The target is a Pirin family protein from Pseudomonadota, and the stretch shown may be only one domain of it.

Target sequence: MSEHPLHYRAVEMAEGAGAHVKRLFPVAGLHHVDPFVLLDEFFVGAGAGFPDHPHRGFEAITYLFAGGMHHRDNLGNDSVVSAGGAQVFTAGRGIVHSEAPHGQETAHGIQLWINMAQIHKDLPPAYQPVDADQLPVQELPFGRVRTVVGPGSPIHLHTAVNYHDVELEHEGEFHVAVPAHHTGLLYAVSGTPEVLEEVLTAGEALLLGGGSVLTVYAEQPCRFICLSGQPHGEPINQHGPFVD
Starting binder, 75 residues: SRAKVLRERLEFLREIKISKEQRIKQLGFLYSDFSKEPSLKELFKEGVKEFPDITLEEVIEKAEEIEDKPYYVDP

Predicted structure:
Amino acid sequence: MSEHPLHYRAVEMAEGAGAHVKRLFPVAGLHHVDPFVLLDEFFVGAGAGFPDHPHRGFEAITYLFAGGMHHRDNLGNDSVVSAGGAQVFTAGRGIVHSEAPHGQETAHGIQLWINMAQIHKDLPPAYQPVDADQLPVQELPFGRVRTVVGPGSPIHLHTAVNYHDVELEHEGEFHVAVPAHHTGLLYAVSGTPEVLEEVLTAGEALLLGGGSVLTVYAEQPCRFICLSGQPHGEPINQHGPFVD
Amino acid sequence: SRAKVLRERLEFLREIKISKEQRIKQLGFLYSDFSKEPSLKELFKEGVKEFPDITLEEVIEKAEEIEDKPYYVDP
């Protein structure tokens, strides 16, 4: 848990074969946000991607804002998910997969790794593609919210998580309530959402304590993700793509 | 135990179908993290012998490259 959890900025870097990411964690200034192990906003152009590589000990959600992503793995899965959809895997005791953009549009989205409690790390690997029309969308007077993880979503993790993709227009508001036993996080994707007397720009985030109740305001159109998760309270032992 | 974890990761990396370059990279991550403890370093050295086309020198060189970057970057 960060001792200075208020405001952070993602670090831009190259990843895989020709991909670009904004990494909020793990970085030198923010290692992990239990139960979350990695948060990347990725930009993967045609011809780039992530050739076969292994993972263990966590669950991951690849959620798309734009473009499409092609997943193949050693379980025999071969699927494409497009904007508004998600690719979910339970790495468990081990999975090998590749990811590549589908089509000509840059794949733009969020890669989120959620640690599994030690007692679950030897579960069989599993994969679930989720199309955009399977995720609940609520229209608001000045915005819309897609529930990636939460009530009504078919995505079920072995860790308690709430995950919303929020788009607000001028005068839009979104109310956030972080469960008392969760750690919360807001990450700005675009625009300038305003919260707790802070203005966030793309790539910036606020860490929120359990029990936080606040409102995000939009003076201009913006997009952000709103996360919360129940910490496992166990050591996080990351070795590259393995979280033991 | 950390020794059991290391043995399991080495066995997994030996058996999966990935490129030599990717296998060296993943072994480099393991070396970087486990070699700080002398007993685990020796366990690692013995385990690398089970990788017929990979030398310990290749793995150490990759680990040094990984450590020169300030952030973990594997997707």
């Amino acid at each position: 848990m960060s001792e200075h959890p208020l405001h952070y900025r993602a670090v831009e870097m190259a990843e895989g074969a020709g991909a670009h990411v904004k990494r909020l964690f793990p970085v030198a200034g923010l290692h992990h946000v239990d139960p979350f192990v990695l948060l990347d906003e990725f930009f993967v152009g045609a011809g780039a991607g992530f050739p076969d590589h292994p993972h263990r000990g966590f669950e991951a959600i690849t959620y798309l804002f734009a473009g499409g992503m092609h997943h193949r793995d050693n379980l025999g899965n071969d699927s494409v998910v497009s904007a508004g959809g998600a690719q979910v895997f339970t790495a468990g005791r081990g999975i090998v997969h590749s990811e590549a953009p589908h089509g000509q549009e840059t794949a733009h989205g969020i890669q989120l790794w959620i640690n599994m409690a030690q007692i679950h790390k030897d579960l069989p690997p599993a994969y679930q593609p989720v199309d955009a029309d399977q995720l609940p969308v609520q229209e608001l007077p000045f915005g819309r919210v897609r529930t990636v993880v939460g009530p009504g979503s078919p995505i079920h993790l072995h860790t308690a998580v709430n995950y919303h993709d929020v788009e607000l227009e001028h005068e839009g508001e979104f109310h956030v309530a972080v469960p008392a036993h969760h750690t919360g996080l807001l990450y700005a994707v675009s625009g300038t959402p305003e919260v707790l007397e802070e203005v966030l720009t793309a790539g910036e985030a606020l860490l929120l304590g359990g029990g936080s109740v606040l409102t995000v305001y939009a003076e201009q159109p913006c997009r952000f993700i709103c996360l919360s998760g129940q910490p496992h309270g166990e050591p996080i032992n990351q070795h590259g793509p393995f979280v033991d | 135990s950390r020794a059991k974890v290391l043995r399991e990761r080495l066995e997994f990396l030996r058996e999966i179908k990935i490129s030599k370059e990717q296998r060296i990279k993943q072994l480099g991550f393991l070396y970087s993290d486990f070699s700080k403890e002398p007993s685990l370093k020796e366990l690692f050295k013995e385990g690398v012998k089970e990788f017929p086309d990979i030398t310990l020198e290749e793995v150490i060189e990759k680990a040094e490259e990984i450590e020169d970057k300030p952030y973990y970057v594997d997707p």

Every structure, contact and binding effect described here was computed, and none of it was measured in a laboratory.

The first candidate carried Ile16Met, in the loop after the binder's helix 1, and the starting design served as the baseline. Scoring of Ile16Met against the target placed it below the baseline in predicted binding. Ile16 had sat against the target's Pro54 and Val96. The model could not settle how the methionine version docked, so its new contacts can't be read. Methionine is just as greasy but longer and more flexible, which may have suited this small nonpolar spot less well. The baseline stayed as it was.

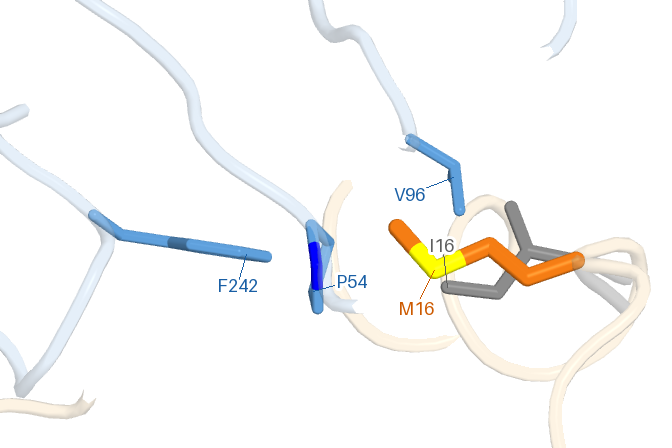
Ile16Met in close-up, old side chain gray and new one orange, with the target's Pro54, Val96 and Phe242 in blue. Throughout, dashed lines are the polar contacts of just the one model drawn; the text follows the consensus of the predictions, so the two can differ.

The next candidate combined Gln22His and Phe34Arg, both on helix 2. For this pair, predicted binding to the target was lower. In the baseline, Gln22 lay against the target's His53 and Phe34 against its His239. The docking of the new version was too uncertain to show what replaced those contacts. Exchanging an aromatic ring for a positive charge beside His239 may have been the costlier step, but the two edits were not separated. Neither was kept.

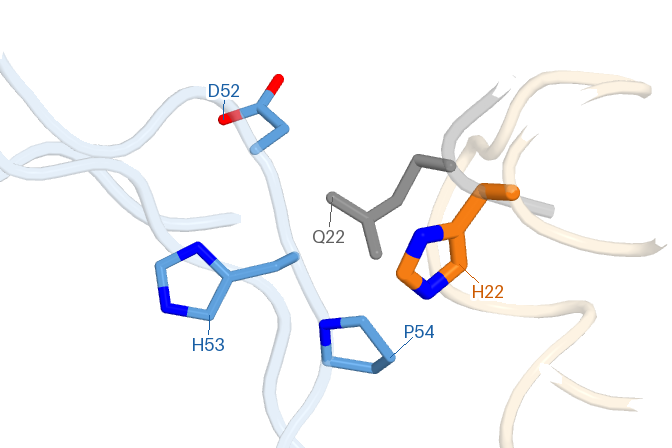
Gln22His, with the variant laid onto the earlier design's pose and the target's Asp52, His53 and Pro54 drawn.

Phe12Leu, on helix 1, was then tried together with Phe34Gly on helix 2. For this binder, the pair was predicted to hinder binding. Phe12 had packed against the target's Pro54, Gly94 and Phe242, while Phe34 had covered His239. No trustworthy placement emerged for the variant. Both edits removed an aromatic ring and one left no side chain at all, so lost contact area is a plausible cause, though the blame can't be divided. The baseline was unchanged.

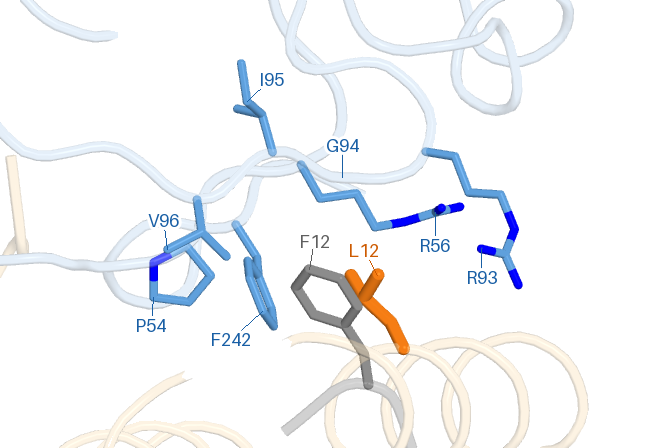
Phe12Leu in close-up, with the target's Pro54, Arg56, Arg93, Gly94, Ile95, Val96 and Phe242 drawn.

Gln22Phe came next, on its own. What it did, basically, was reduce predicted binding, and by a large margin. Gln22 is the helix 2 residue that rested on the target's His53, and with phenylalanine there the model lost confidence in how the binder docked. A bulky, nonpolar ring in place of a polar side chain may simply have been a poor match for this spot. The edit was dropped.

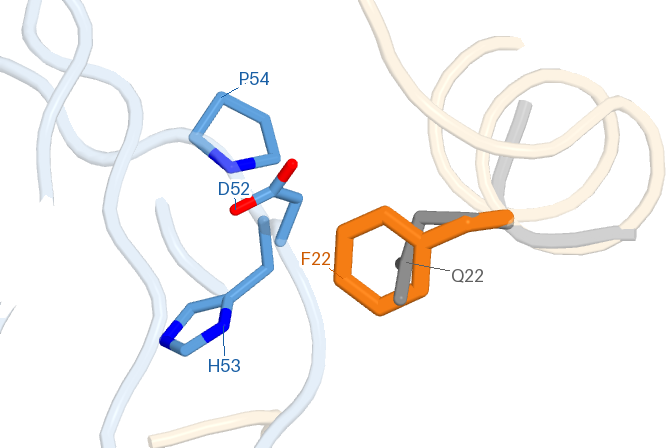
Gln22Phe in close-up, with the target's Asp52, His53 and Pro54 drawn.

The following candidate was Tyr71Phe, in the loop near the binder's C-terminus. Taken alone, it may well bind the target as tightly as the baseline, according to the prediction. Tyr71 had packed only on the target's Met13. Phe71 lay instead against Pro26, Val27, Ala28 and His31, and its backbone hydrogen-bonded to Arg23, as did that of Val73. The contacts don't explain why this longer list brought no predicted gain. The baseline kept its tyrosine.

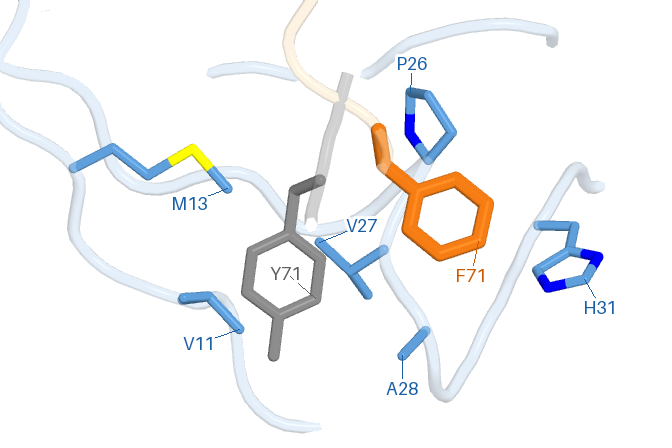
Tyr71Phe in close-up, with the target's Val11, Met13, Pro26, Val27, Ala28 and His31 drawn.

Arg9Ile, on helix 1, was another single edit. Scoring of Arg9Ile against the target placed it far above the baseline in predicted binding. Arg9 had formed a salt bridge with the target's Asp244, but it also sat close to Arg56, which carries the same charge. Ile9 gave up the salt bridge and packed on Phe242, while the binder's neighboring Glu8 gained a salt bridge with Arg56. Relief from the repulsion between the two arginines probably helped. Arg9Ile was carried forward into a new baseline.

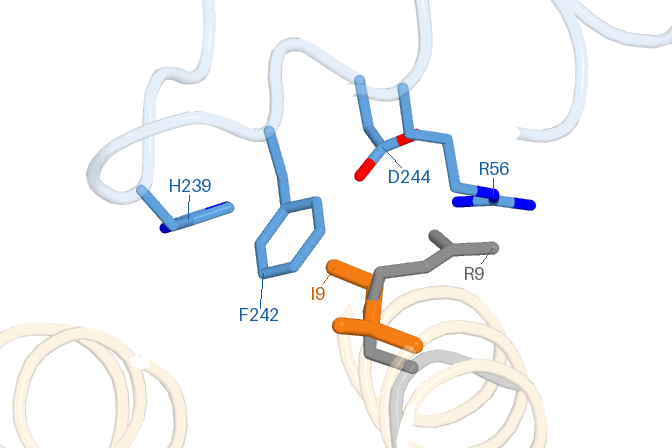
Arg9Ile in close-up, with the target's Arg56, His239, Phe242 and Asp244 drawn.

On that baseline, Phe29Glu in helix 2 was paired with Tyr71Phe. For the pair, predicted binding to the target was much lower. Phe29 had packed on the target's His239, Gly240 and Pro241, and Tyr71 had touched Gly240 while its backbone bonded to Arg23. The new docking was unclear. Tyr71Phe alone had been level on the earlier baseline, so suspicion falls on Phe29Glu, which put a negative charge where a nonpolar ring had been. Both edits were discarded.

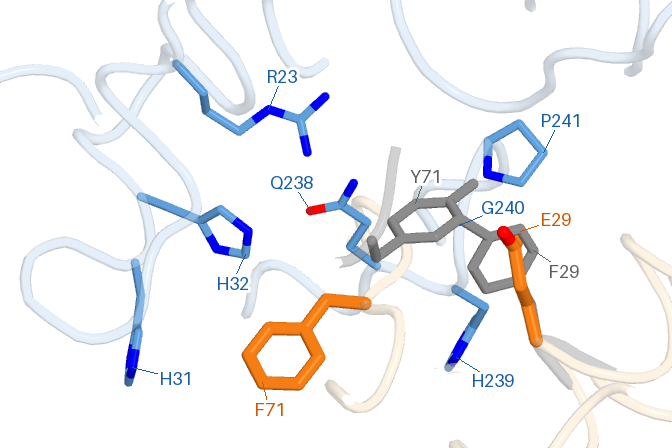
Phe29Glu and Tyr71Phe, with the variant laid onto the earlier design's pose and the target's Arg23, His31, His32, Gln238, His239, Gly240 and Pro241 drawn.

Phe12Gly and Phe34Arg made up the next candidate. For this binder, the combination was predicted to hinder binding strongly. Phe12 still covered the target's Pro54, Gly94 and Phe242, and Phe34 still covered His239. With both rings gone, the model offered no dependable arrangement. Glycine leaves nothing to fill the space of a phenylalanine, which may account for part of the drop, but Phe34Arg can't be cleared. The baseline held.

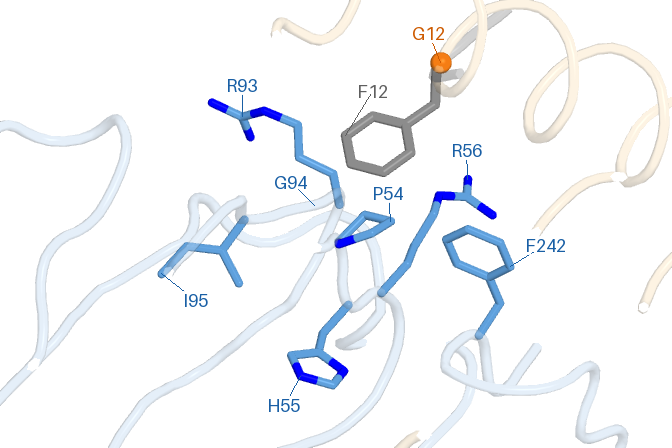
Phe12Gly, with the variant laid onto the earlier design's pose and the target's Pro54, His55, Arg56, Arg93, Gly94, Ile95 and Phe242 drawn.

Gln26Met, on helix 2, was tested alone. What it did, basically, was cut predicted binding sharply. Gln26 had packed on the target's Pro54, Pro241 and Phe242. Met26 kept Pro54 but otherwise met Asp52, His53 and Val96, because the whole binder had settled differently on the target. A greasier side chain may have favored that other seating, though the contacts at this position alone don't show why it should be so much worse. Glutamine stayed.

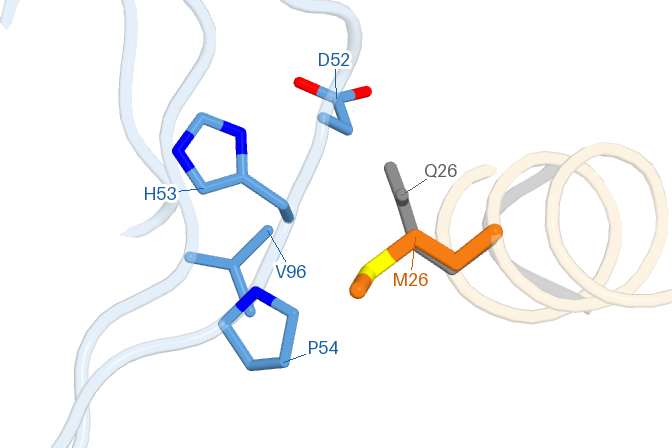
Gln26Met, with the old binder laid onto the new pose and the target's Asp52, His53, Pro54 and Val96 drawn.

The same position changed again in Gln26Asn, now joined by Pro75His at the binder's last residue. Taken together, these edits may well bind the target more tightly than the baseline, by the model's estimate. Asn26 kept Pro54 and Phe242 but let go of Pro241, and Gln22 lost its contact with Pro54. Pro75 had packed on Phe50 and Gln111. His75 kept both, added packing on Asp40 and Phe42, and hydrogen-bonded to Asp40, while its backbone bonded to His55, His97 and Gln111. Histidine's polar ring suits an acidic partner such as Asp40, so it is the likelier source of the gain, though the edits were never separated. Both were carried forward.

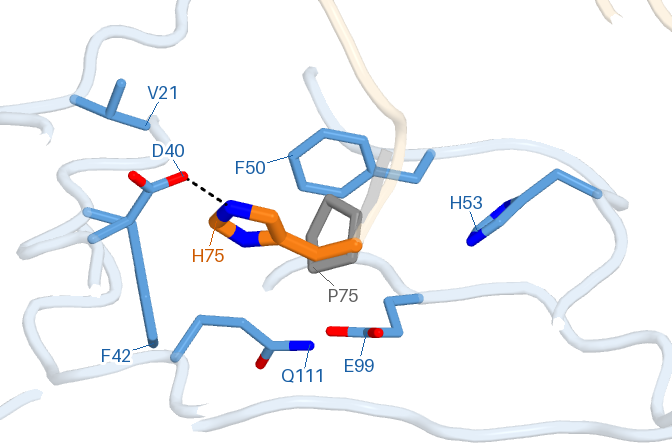
Pro75His in close-up, with the target's Val21, Asp40, Phe42, Phe50, His53, Glu99 and Gln111 drawn.

Arg2Gly and Phe12Ile, both on helix 1, followed. Scoring of the pair against the target placed it far below the baseline in predicted binding. Arg2 had only grazed the target's His239, and Gly2 made no lasting contact. Ile12 swapped Pro54, Gly94 and Phe242 for Asn74 and Val96 as the binder shifted. Asn26 gained a side-chain hydrogen bond to the backbone of Asp52, but Val5 lost Asp244 and Glu8 lost its salt bridge with Arg56. Isoleucine has no aromatic ring to replace phenylalanine's, which may have loosened helix 1. The baseline was untouched.

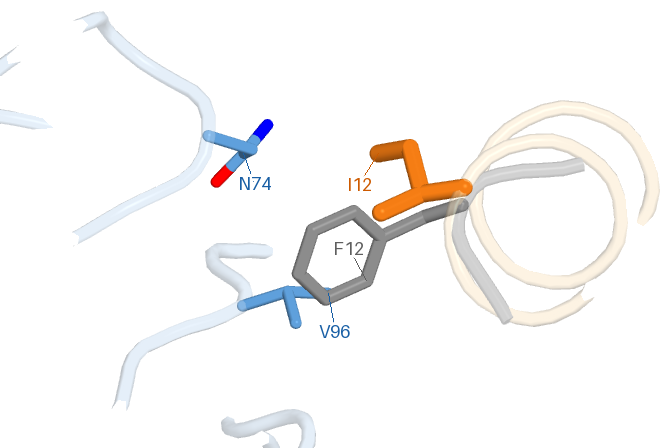
Phe12Ile, with the old binder laid onto the new pose and the target's Asn74 and Val96 drawn.

Leu13Val on helix 1 was then combined with Asp74Ser in the C-terminal loop. For this pair, predicted binding to the target was steady. Val13 still packed on Phe242, as Leu13 had. Asp74 had rested on the target's Phe50 and His53, and Ser74 made only light contact with those two, Glu15, His55 and Trp113. Valine is smaller than leucine but equally nonpolar, which may be why the change was tolerated. Neither edit was adopted.

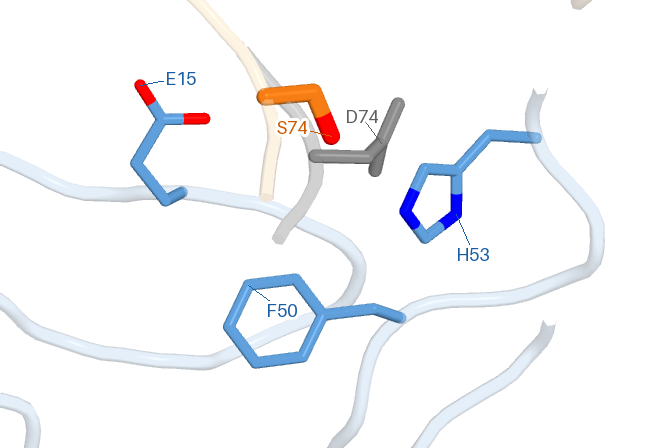
Asp74Ser in close-up, with the target's Glu15, Phe50 and His53 drawn.

Leu13Lys came with Phe34Tyr. For this binder, the two together were predicted to hinder binding severely. Leu13 had packed on the target's Phe242 and Phe34 on His239, and the new docking could not be read. Since valine at position 13 had been tolerated in its own pair, lysine's charge beside Phe242 is a reasonable suspect, but Phe34Tyr may have contributed. The baseline remained.

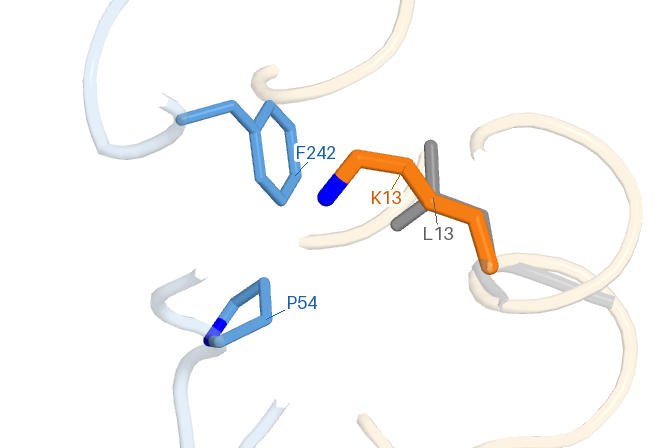
Leu13Lys, with the variant laid onto the earlier design's pose and the target's Pro54 and Phe242 drawn.

Asp74Ala was tried by itself. What it did, basically, was leave predicted binding as it was. Ala74 kept the contact with the target's His53 and lost the one with Phe50. The aspartate's charge had no listed partner on the target, so its removal probably cost little. The edit was not carried forward.

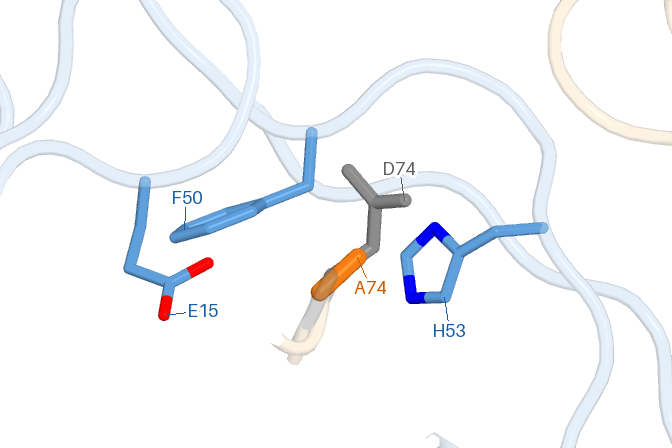
Asp74Ala in close-up, with the target's Glu15, Phe50 and His53 drawn.

Asn26His and Asp74Trp were next. Taken together, they may well bind the target as tightly as the baseline, on the model's reckoning. His26 held Pro54 but traded Phe242 for Pro241. Trp74 spread over Gly16, Phe50, Pro51 and His53, with backbone hydrogen bonds to His53 and His55. Elsewhere, Phe29 lost His239, Ile18 lost Asp52, and Glu8 came close to Asp244, a like charge. Those losses may have offset the tryptophan's added contact. The baseline kept Asn26 and Asp74.

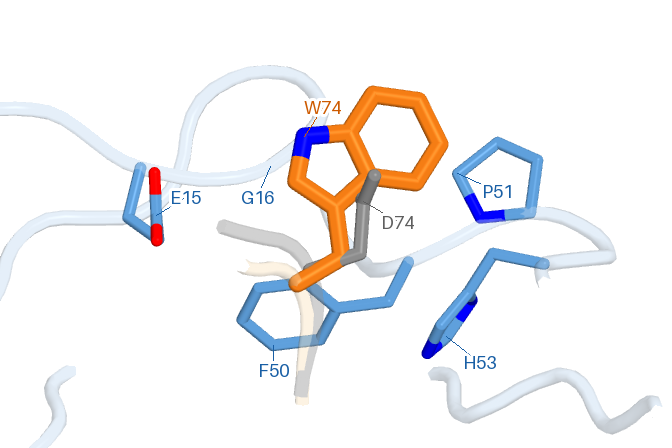
Asp74Trp in close-up, with the target's Glu15, Gly16, Phe50, Pro51 and His53 drawn.

The next candidate held Glu61Lys, on helix 4, and Tyr71Gly, in the C-terminal loop. Scoring of the pair against the target placed it above the baseline in predicted binding. Residue 61 made no lasting contact with the target before or after. Gly71 kept the backbone hydrogen bond to Arg23 that Tyr71 had made, so the tyrosine side chain was probably dispensable. Nearby, Tyr72 packed on Glu15 and the backbone of Asp74 bonded to it, while Phe12 reached Arg56. How much each edit gave is unknown. Both were carried forward.

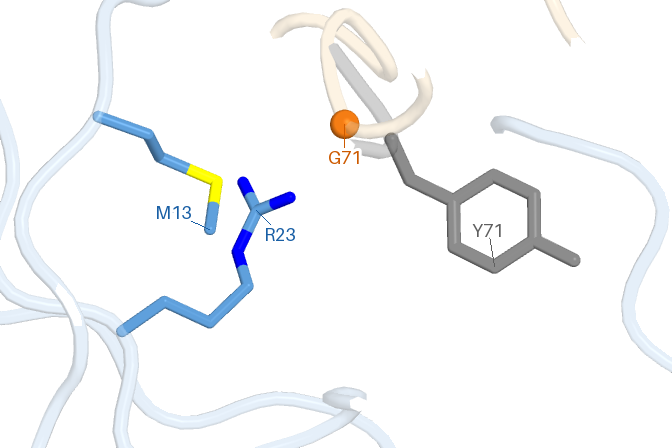
Tyr71Gly in close-up, with the target's Met13 and Arg23 drawn.

Val5Thr, on helix 1, was paired with His75Arg at the C-terminus. For the two together, predicted binding to the target was lower. Thr5 still packed on Asp244. Arg75 formed salt bridges with Glu15 and Asp40 but came close to Arg23, and its backbone bonded to Glu15 instead of His53, His55, His97 and Gln111. Tyr72 also lost Ala14 and Glu15. Repulsion from Arg23 may have eaten into the value of the new salt bridges. His75 and Val5 stayed.

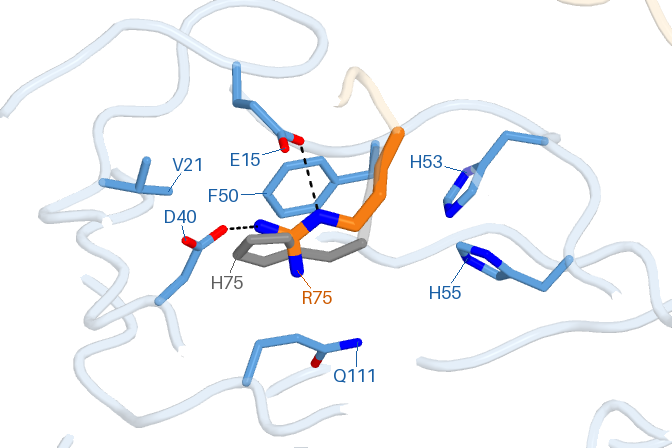
His75Arg, with the old binder laid onto the new pose and the target's Glu15, Val21, Asp40, Phe50, His53, His55 and Gln111 drawn.

Phe34Leu and Asp74Gly formed another pair. For this binder, they were predicted to hinder binding strongly. Leu34 made no lasting contact, so the packing on His239 was lost. Gly74 kept the backbone hydrogen bond to Glu15 but gave up the packing on His53, and Phe12 lost Arg56. Losing the aromatic ring at position 34 may matter most, given that other changes at 74 had been tolerated on the preceding baseline, but this pair doesn't prove it. The baseline stood.

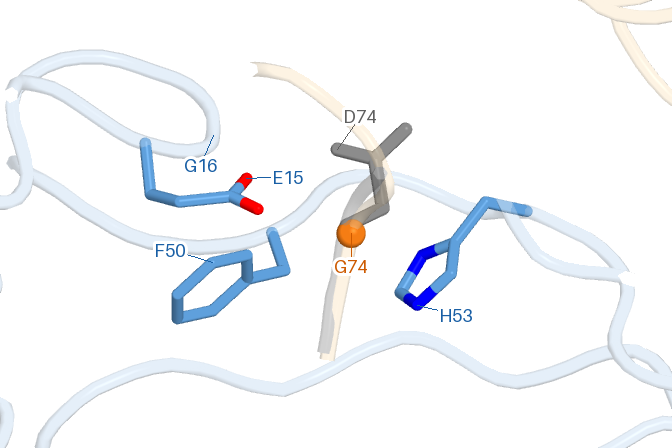
Asp74Gly in close-up, with the target's Glu15, Gly16, Phe50 and His53 drawn.

The best design overall was therefore the one with Arg9Ile, Gln26Asn, Pro75His, Glu61Lys and Tyr71Gly, predicted to bind far better than the starting design.

Final binder sequence: SRAKVLREILEFLREIKISKEQRIKNLGFLYSDFSKEPSLKELFKEGVKEFPDITLEEVIKKAEEIEDKPGYVDH

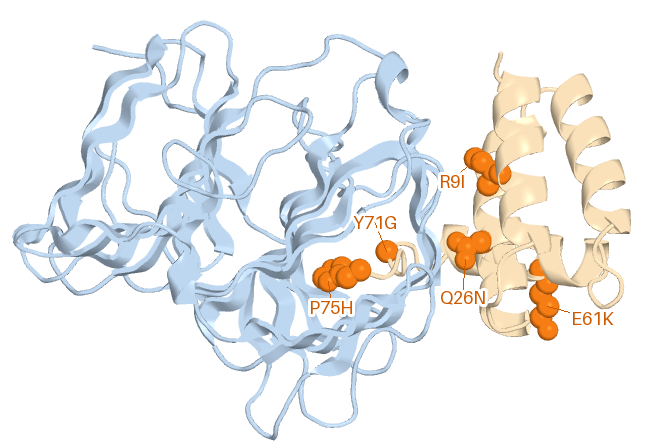
The whole final complex, target pale blue and binder pale orange, with the side chains that differ from the start as orange spheres.

For this target, the predictions favor a binder whose helices 1 and 2 present nonpolar and aromatic side chains to Pro54, Phe242, His239 and Pro241. Phe12, Phe29 and Phe34 appear to carry much of that surface: every candidate that altered one of them fell, though always with a second edit present. Position 13 seems to need a nonpolar side chain, and leucine or valine served. Position 16 favored isoleucine over methionine. Position 9, near Arg56, is the clearest case, since isoleucine alone far outdid arginine; a positive charge there is best avoided, while Glu8 can pair with Arg56.

Polar side chains suited the middle of helix 2. Gln22 was better left alone, and position 26 accepted asparagine or histidine in pairs but not methionine. At the C-terminus, histidine at 75 looks well matched to Asp40, whereas arginine, tested alongside Val5Thr, did not improve on it. Position 71 seems to work mainly through its backbone, and position 74 tolerated serine, alanine or tryptophan without predicted gain. Above all, a longer list of contacts did not reliably mean stronger predicted binding.